The target is a restriction endonuclease from Microcella alkaliphila.

Target sequence: MTASAATGLAVAALVGALSTLRPTYTNEADLQRAIADHLTERGYTVQREVELSGADRIDIYLPVLRFGIEVKIKGNLSTVERQLTRYAASPAIDALILVTTRASHTRIPHTINDIPVAVHPLLEAGL

Starting binder sequence: QSKRERRENMTEEEEEERVEQIKQQLRAVAMSEYRVAIAAGGGSGEGISRSLFALALKSQVAQL

All structures and binding effects here are model predictions, and experiments could tell a different story.

## Design 1

Q: What happens when the binder takes the replacements R18L and F53M?

A: The design ranks about level with the start, which remains the baseline. L18 still touches target A3 but gives up arginine's salt bridge to target D94 and its hydrogen bonds to the V64 and L65 backbone. M53 leaves target G16 and only grazes T20. New hydrogen bonds from binder S2 and Q21 may compensate.

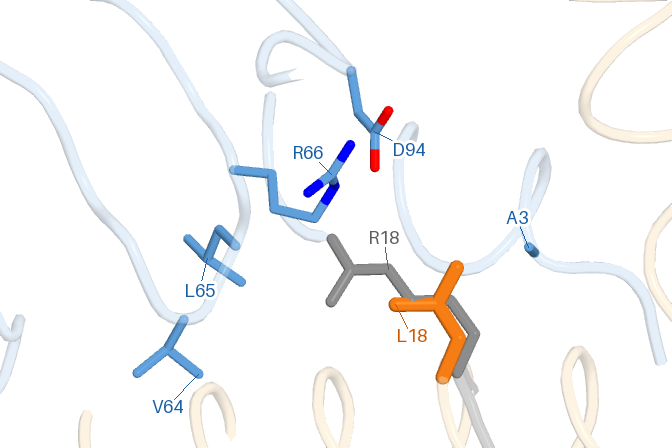
R18L beside target A3, V64, L65, R66 and D94, with the old side chain gray, the new one orange and target residues blue. The close-ups each come from a single predicted structure, whose polar contacts are dashed; some don't hold up in repeat predictions, and the text doesn't count them.

## Design 2

Q: How do K3W, L55R and Q60G fare?

A: The calculation has no real preference, so the baseline stands. W3 reaches target D114 and I115, where lysine had no lasting contact, while G60 loses glutamine's contact with target L9. Position 55 stays out of the interface. Gain and loss may cancel.

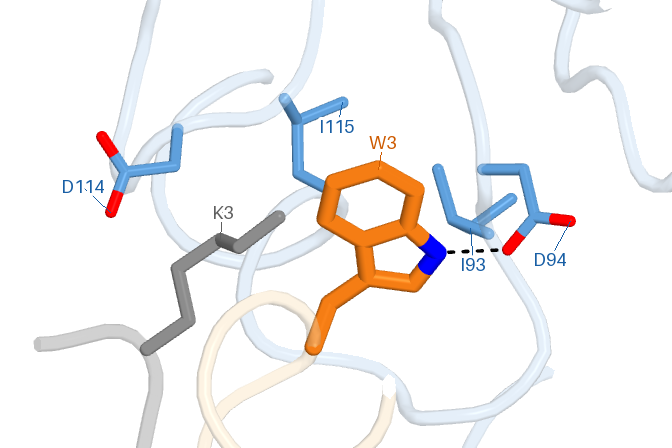
K3W near target I93, D94, D114 and I115, with the old binder laid onto the new pose.

## Design 3

Q: What about E5P, R18A and E33A?

A: This design ranks far lower, and the model cannot place it reliably. The alanines remove the side chains that formed salt bridges with target D94 and R42, and proline may disrupt the binder's first helix. Any of these could contribute.

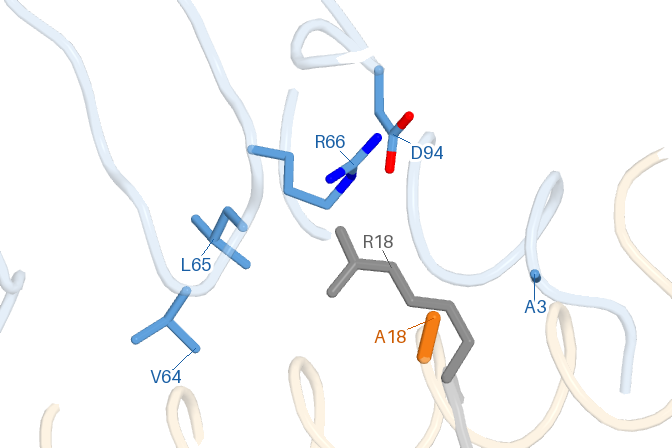
R18A near target A3, V64, L65, R66 and D94, with the variant laid onto the earlier pose.

## Design 4

Q: What do E33Q and Q60A do?

A: They leave the ranking essentially unchanged. Neutral Q33 loses the salt bridge to target R42 and just brushes A17, while A60 no longer reaches target L9. Neither original contact appears essential.

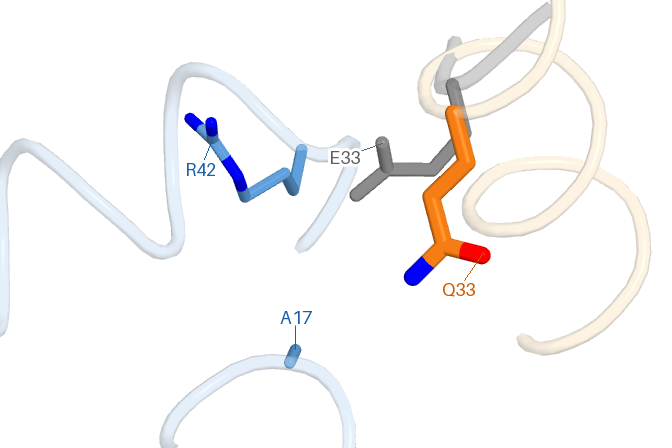
E33Q with target A17 and R42.

## Design 5

Q: How does the calculation treat Q25N with L26Y?

A: It strongly disfavors the pair and finds no dependable binding arrangement. In the baseline, Q25 hydrogen-bonds to the target's G43 backbone and lies against V64 and L65, while L26 meets target L9 and A10. Asparagine may be too short, or tyrosine's hydroxyl may suit this nonpolar patch poorly.

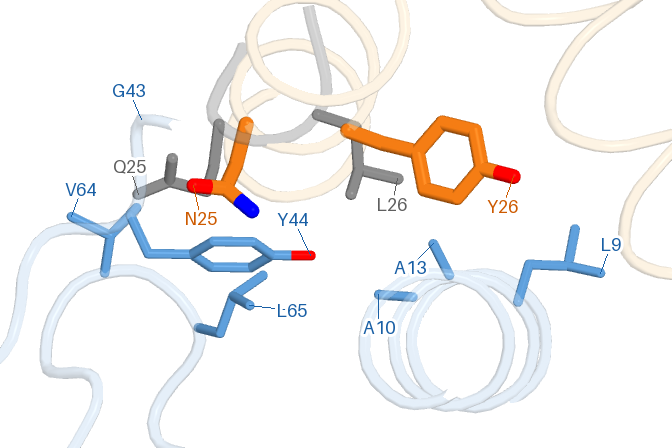
Q25N and L26Y among target L9, A10, A13, G43, Y44, V64 and L65.

## Design 6

Q: Where do E15I, Q25R and E33D lead?

A: To a much lower rank, with the binder's placement uncertain. The replacements alter residues that met target T2 and A3, the G43 backbone, and R42, respectively. Arginine may be too bulky at 25, but without trustworthy new contacts the cause remains open.

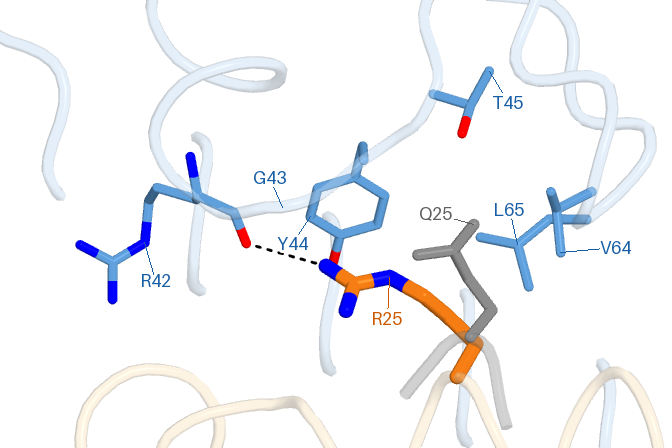
Q25R near target R42, G43, Y44, T45, V64 and L65.

## Design 7

Q: What comes of K3F and R7L in the binder's first helix?

A: The design ranks higher and becomes the baseline. Neither old residue had a lasting target contact. Now F3 rests against target D94, D114 and I115, L7 lightly touches target A3, and binder R6 gains a salt bridge to target D94. Together, the nonpolar replacements appear to draw this helix into the interface.

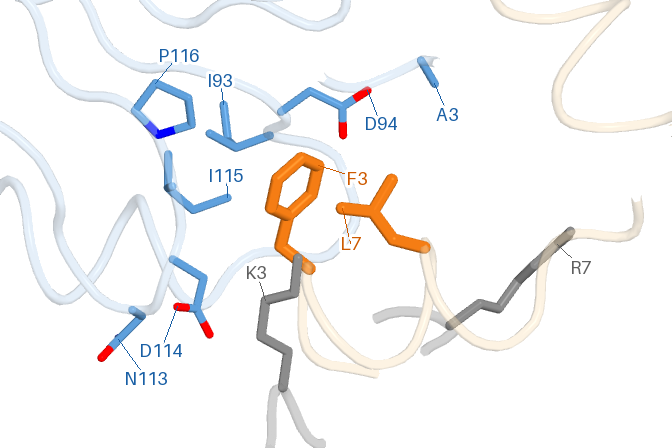
K3F and R7L near target A3, D94, D114 and I115, with the old binder laid onto the new pose.

## Design 8

Q: How do R4E and Q25E compare with that baseline?

A: They rank about the same and are not kept. E4 turns a salt bridge with target D114 into a meeting of like charges. E25 stays against target V64 and L65, adds Y44, and moves its backbone hydrogen bond from G43 to T45, possibly offsetting the repulsion.

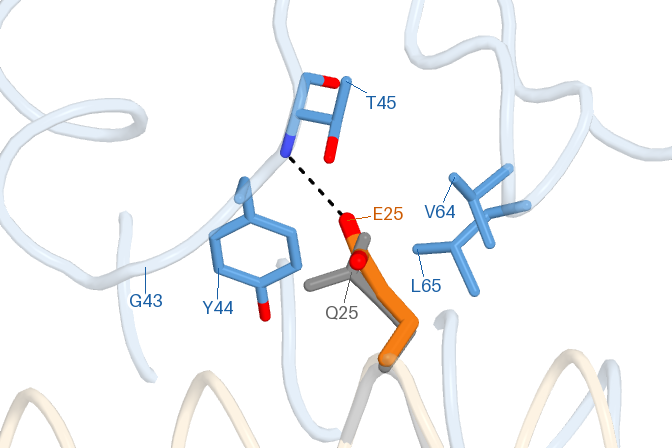
Q25E with target G43, Y44, T45, V64 and L65.

## Design 9

Q: And E15I with R18K?

A: The rank hardly moves, and the baseline holds. I15 loses the hydrogen bond to target A3, keeping only a faint touch. K18 drops the bonds to the target's V64 and L65 backbone but preserves the D94 salt bridge. E15I is tolerated here, so it is unlikely to explain design 6 alone.

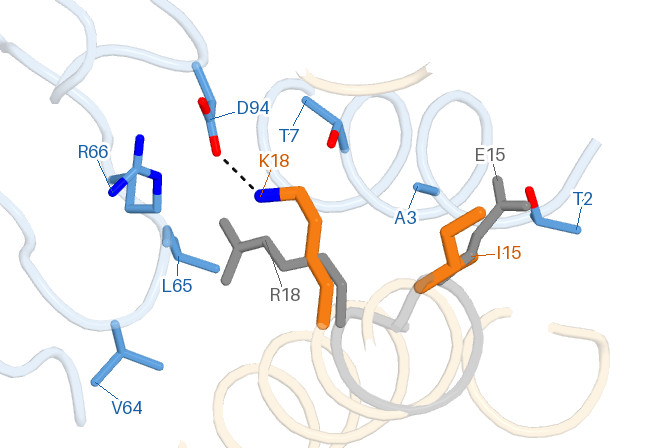
R18K and E15I near target T2, A3, V64, L65, R66 and D94.

## Design 10

Q: What is the effect of L26F and S32A?

A: Neither favored nor disfavored, the pair is set aside. F26 trades target L9 for A13, Y44 and L65 while keeping A10. A32 stays against target R42 but loses serine's hydrogen bond to the E41 backbone. A ring can fit at 26, so its size alone probably does not explain design 5.

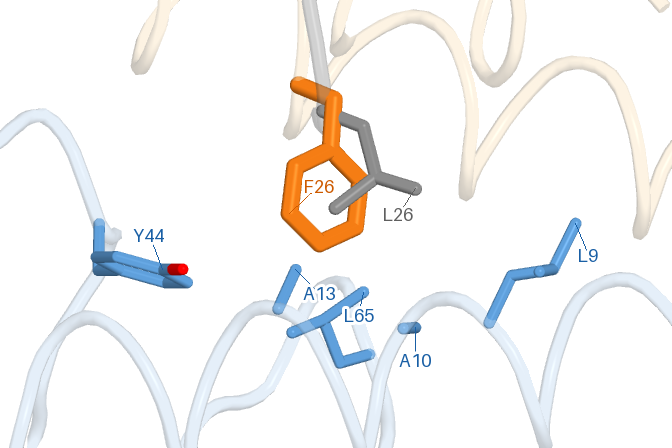
L26F among target L9, A10, A13, Y44 and L65.

## Design 11

Q: How does the binder do with E15N, V36L and A56T?

A: The calculation favors this design, and all three replacements enter the baseline. N15 hydrogen-bonds to the backbone of both target M1 and A3, where glutamate bonded only to A3. The longer L36 settles against target E41 and R42, which valine scarcely reached. T56 makes no lasting target contact. Positions 15 and 36 are plausible contributors, though neither is tested alone.

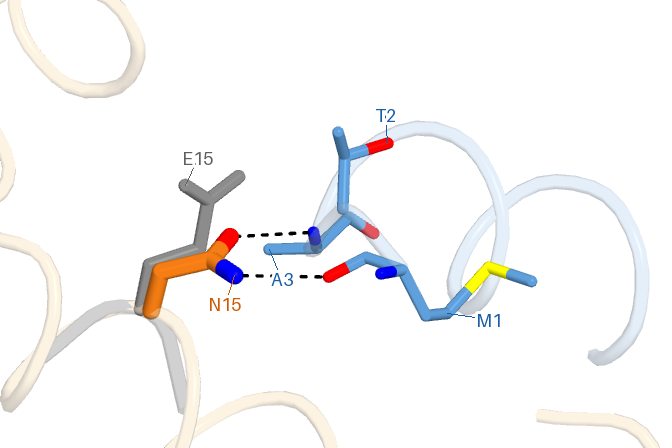
E15N with target M1, T2 and A3.

## Design 12

Q: What follows from R18E and Q60M?

A: A lower rank, so both are dropped. E18 loses arginine's backbone hydrogen bonds and salt bridge, and puts a negative charge near target D94. M60 shifts from target L9 to A13. Since neutral leucine was tolerated at 18 in design 1, repulsion seems a likelier cause than the missing bonds alone.

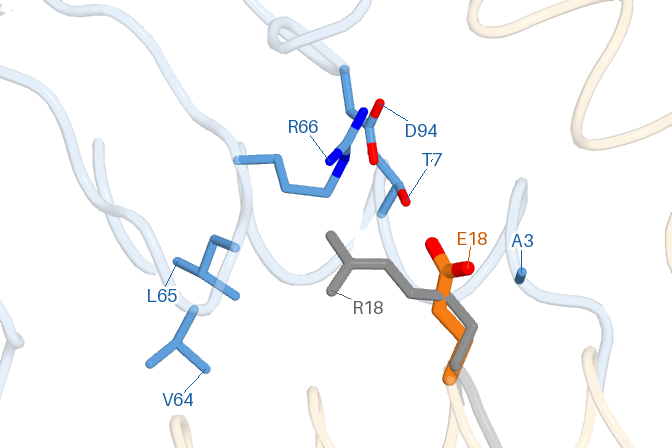
R18E near target A3, V64, L65, R66 and D94.

## Design 13

Q: What about tyrosines at two positions, L7Y and F53Y?

A: They are disfavored relative to the baseline. Y7 sits more fully against target A3 and S4 and hydrogen-bonds to D94. Y53 keeps target G16 and bonds to the A13 backbone. These gains do not explain the result, though binder R6, V19 and L57 lose contacts, and burying hydroxyls may carry a cost.

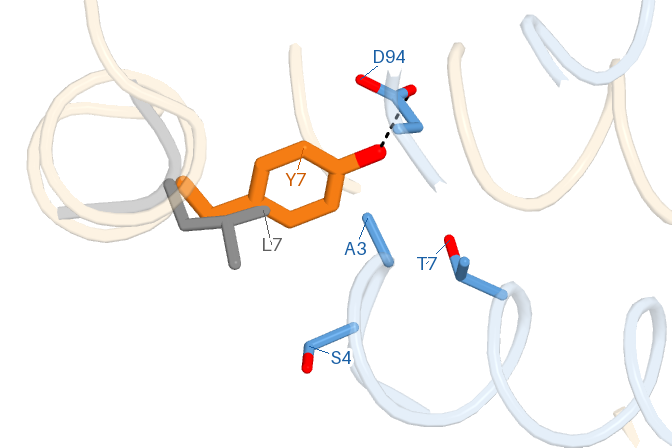
L7Y with target A3, S4, T7 and D94.

## Design 14

Q: How do the charged replacements F3D and L36R rank?

A: Roughly even with the baseline, which is retained. D3 gives up the ring's contacts with target D94, I115 and P116. R36 leaves target R42 but gains a salt bridge and a backbone hydrogen bond with E41, which may balance that loss.

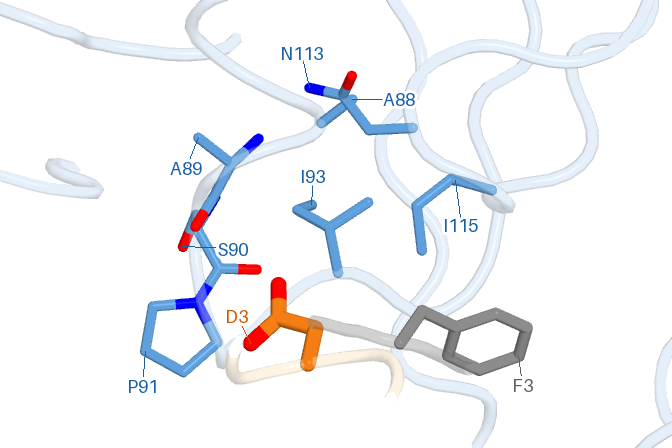
F3D near target P91, I93, N113 and I115.

## Design 15

Q: What do N15Q, L36N and R50D bring?

A: The design ranks lower and is discarded. Q15 keeps the hydrogen bond to target A3 but loses M1 and T2. N36 exchanges leucine's packing against target E41 and R42 for a bond to the E41 backbone. D50 removes a like charge near target R42 but forms no lasting contact. The thinner packing may outweigh that relief.

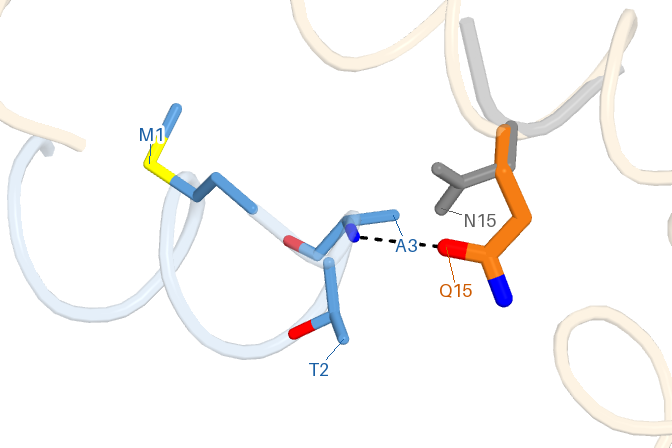
N15Q with target M1, T2 and A3.

## Design 16

Q: What happens with S32A and E33F?

A: The pair ranks higher and is carried forward. A32 touches target R42, as serine did. F33 gives up the salt bridge to R42 but lies against both that residue and target A17, plausibly covering nonpolar surface between them. S32A brought no gain alongside L26F, which hints at the ring's importance without isolating it.

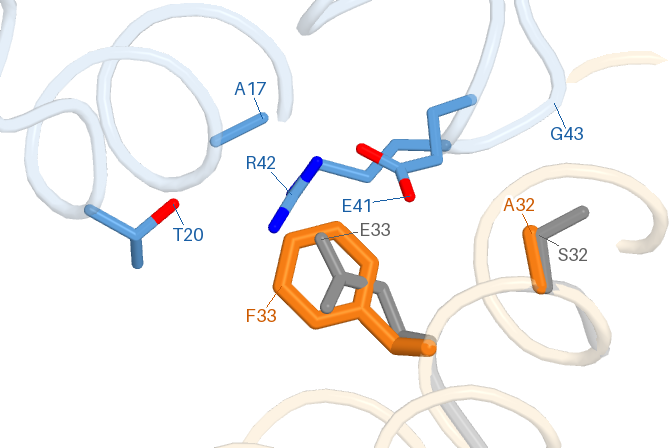
E33F and S32A near target A17, T20, E41, R42 and G43.

## What the predictions favor

Design 16 is the best overall, ranking far above the start with a confidently modelled interface. It carries K3F, R7L, E15N, S32A, E33F, V36L and A56T.

Final binder sequence: QSFRERLENMTEEENEERVEQIKQQLRAVAMAFYRLAIAAGGGSGEGISRSLFALTLKSQVAQL

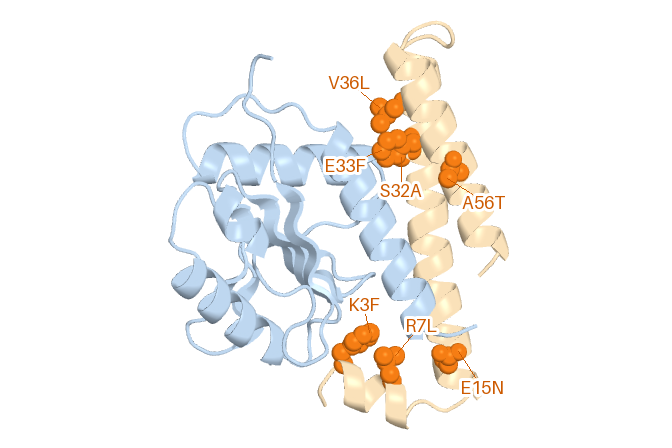
The final complex, with the target pale blue, the binder pale orange and side chains that differ from the start as orange spheres.

The predictions favor a largely nonpolar binder face. Binder V19, I22, L26 and V29 meet target A3, A6, L9, A10, Y44 and L65, while F53, L57 and L64 follow the target's first helix. The favored additions, all made in combination, are phenylalanine at 3 near target I115, leucine at 7 near target A3, and phenylalanine at 33 with leucine at 36 around target R42.

Polar residues appear most useful where they meet target backbone or acidic side chains. Asparagine suits binder position 15, and glutamine or glutamate suits 25. Arginine at 18 pairs with target D94, although lysine and leucine are tolerated.

The combinations that rank lower suggest avoiding a negative charge at binder position 18, asparagine or arginine at 25, proline in the first helix, and tyrosine in place of the nonpolar residues at 7, 26 and 53. Extra hydrogen bonds alone do not ensure better predicted binding.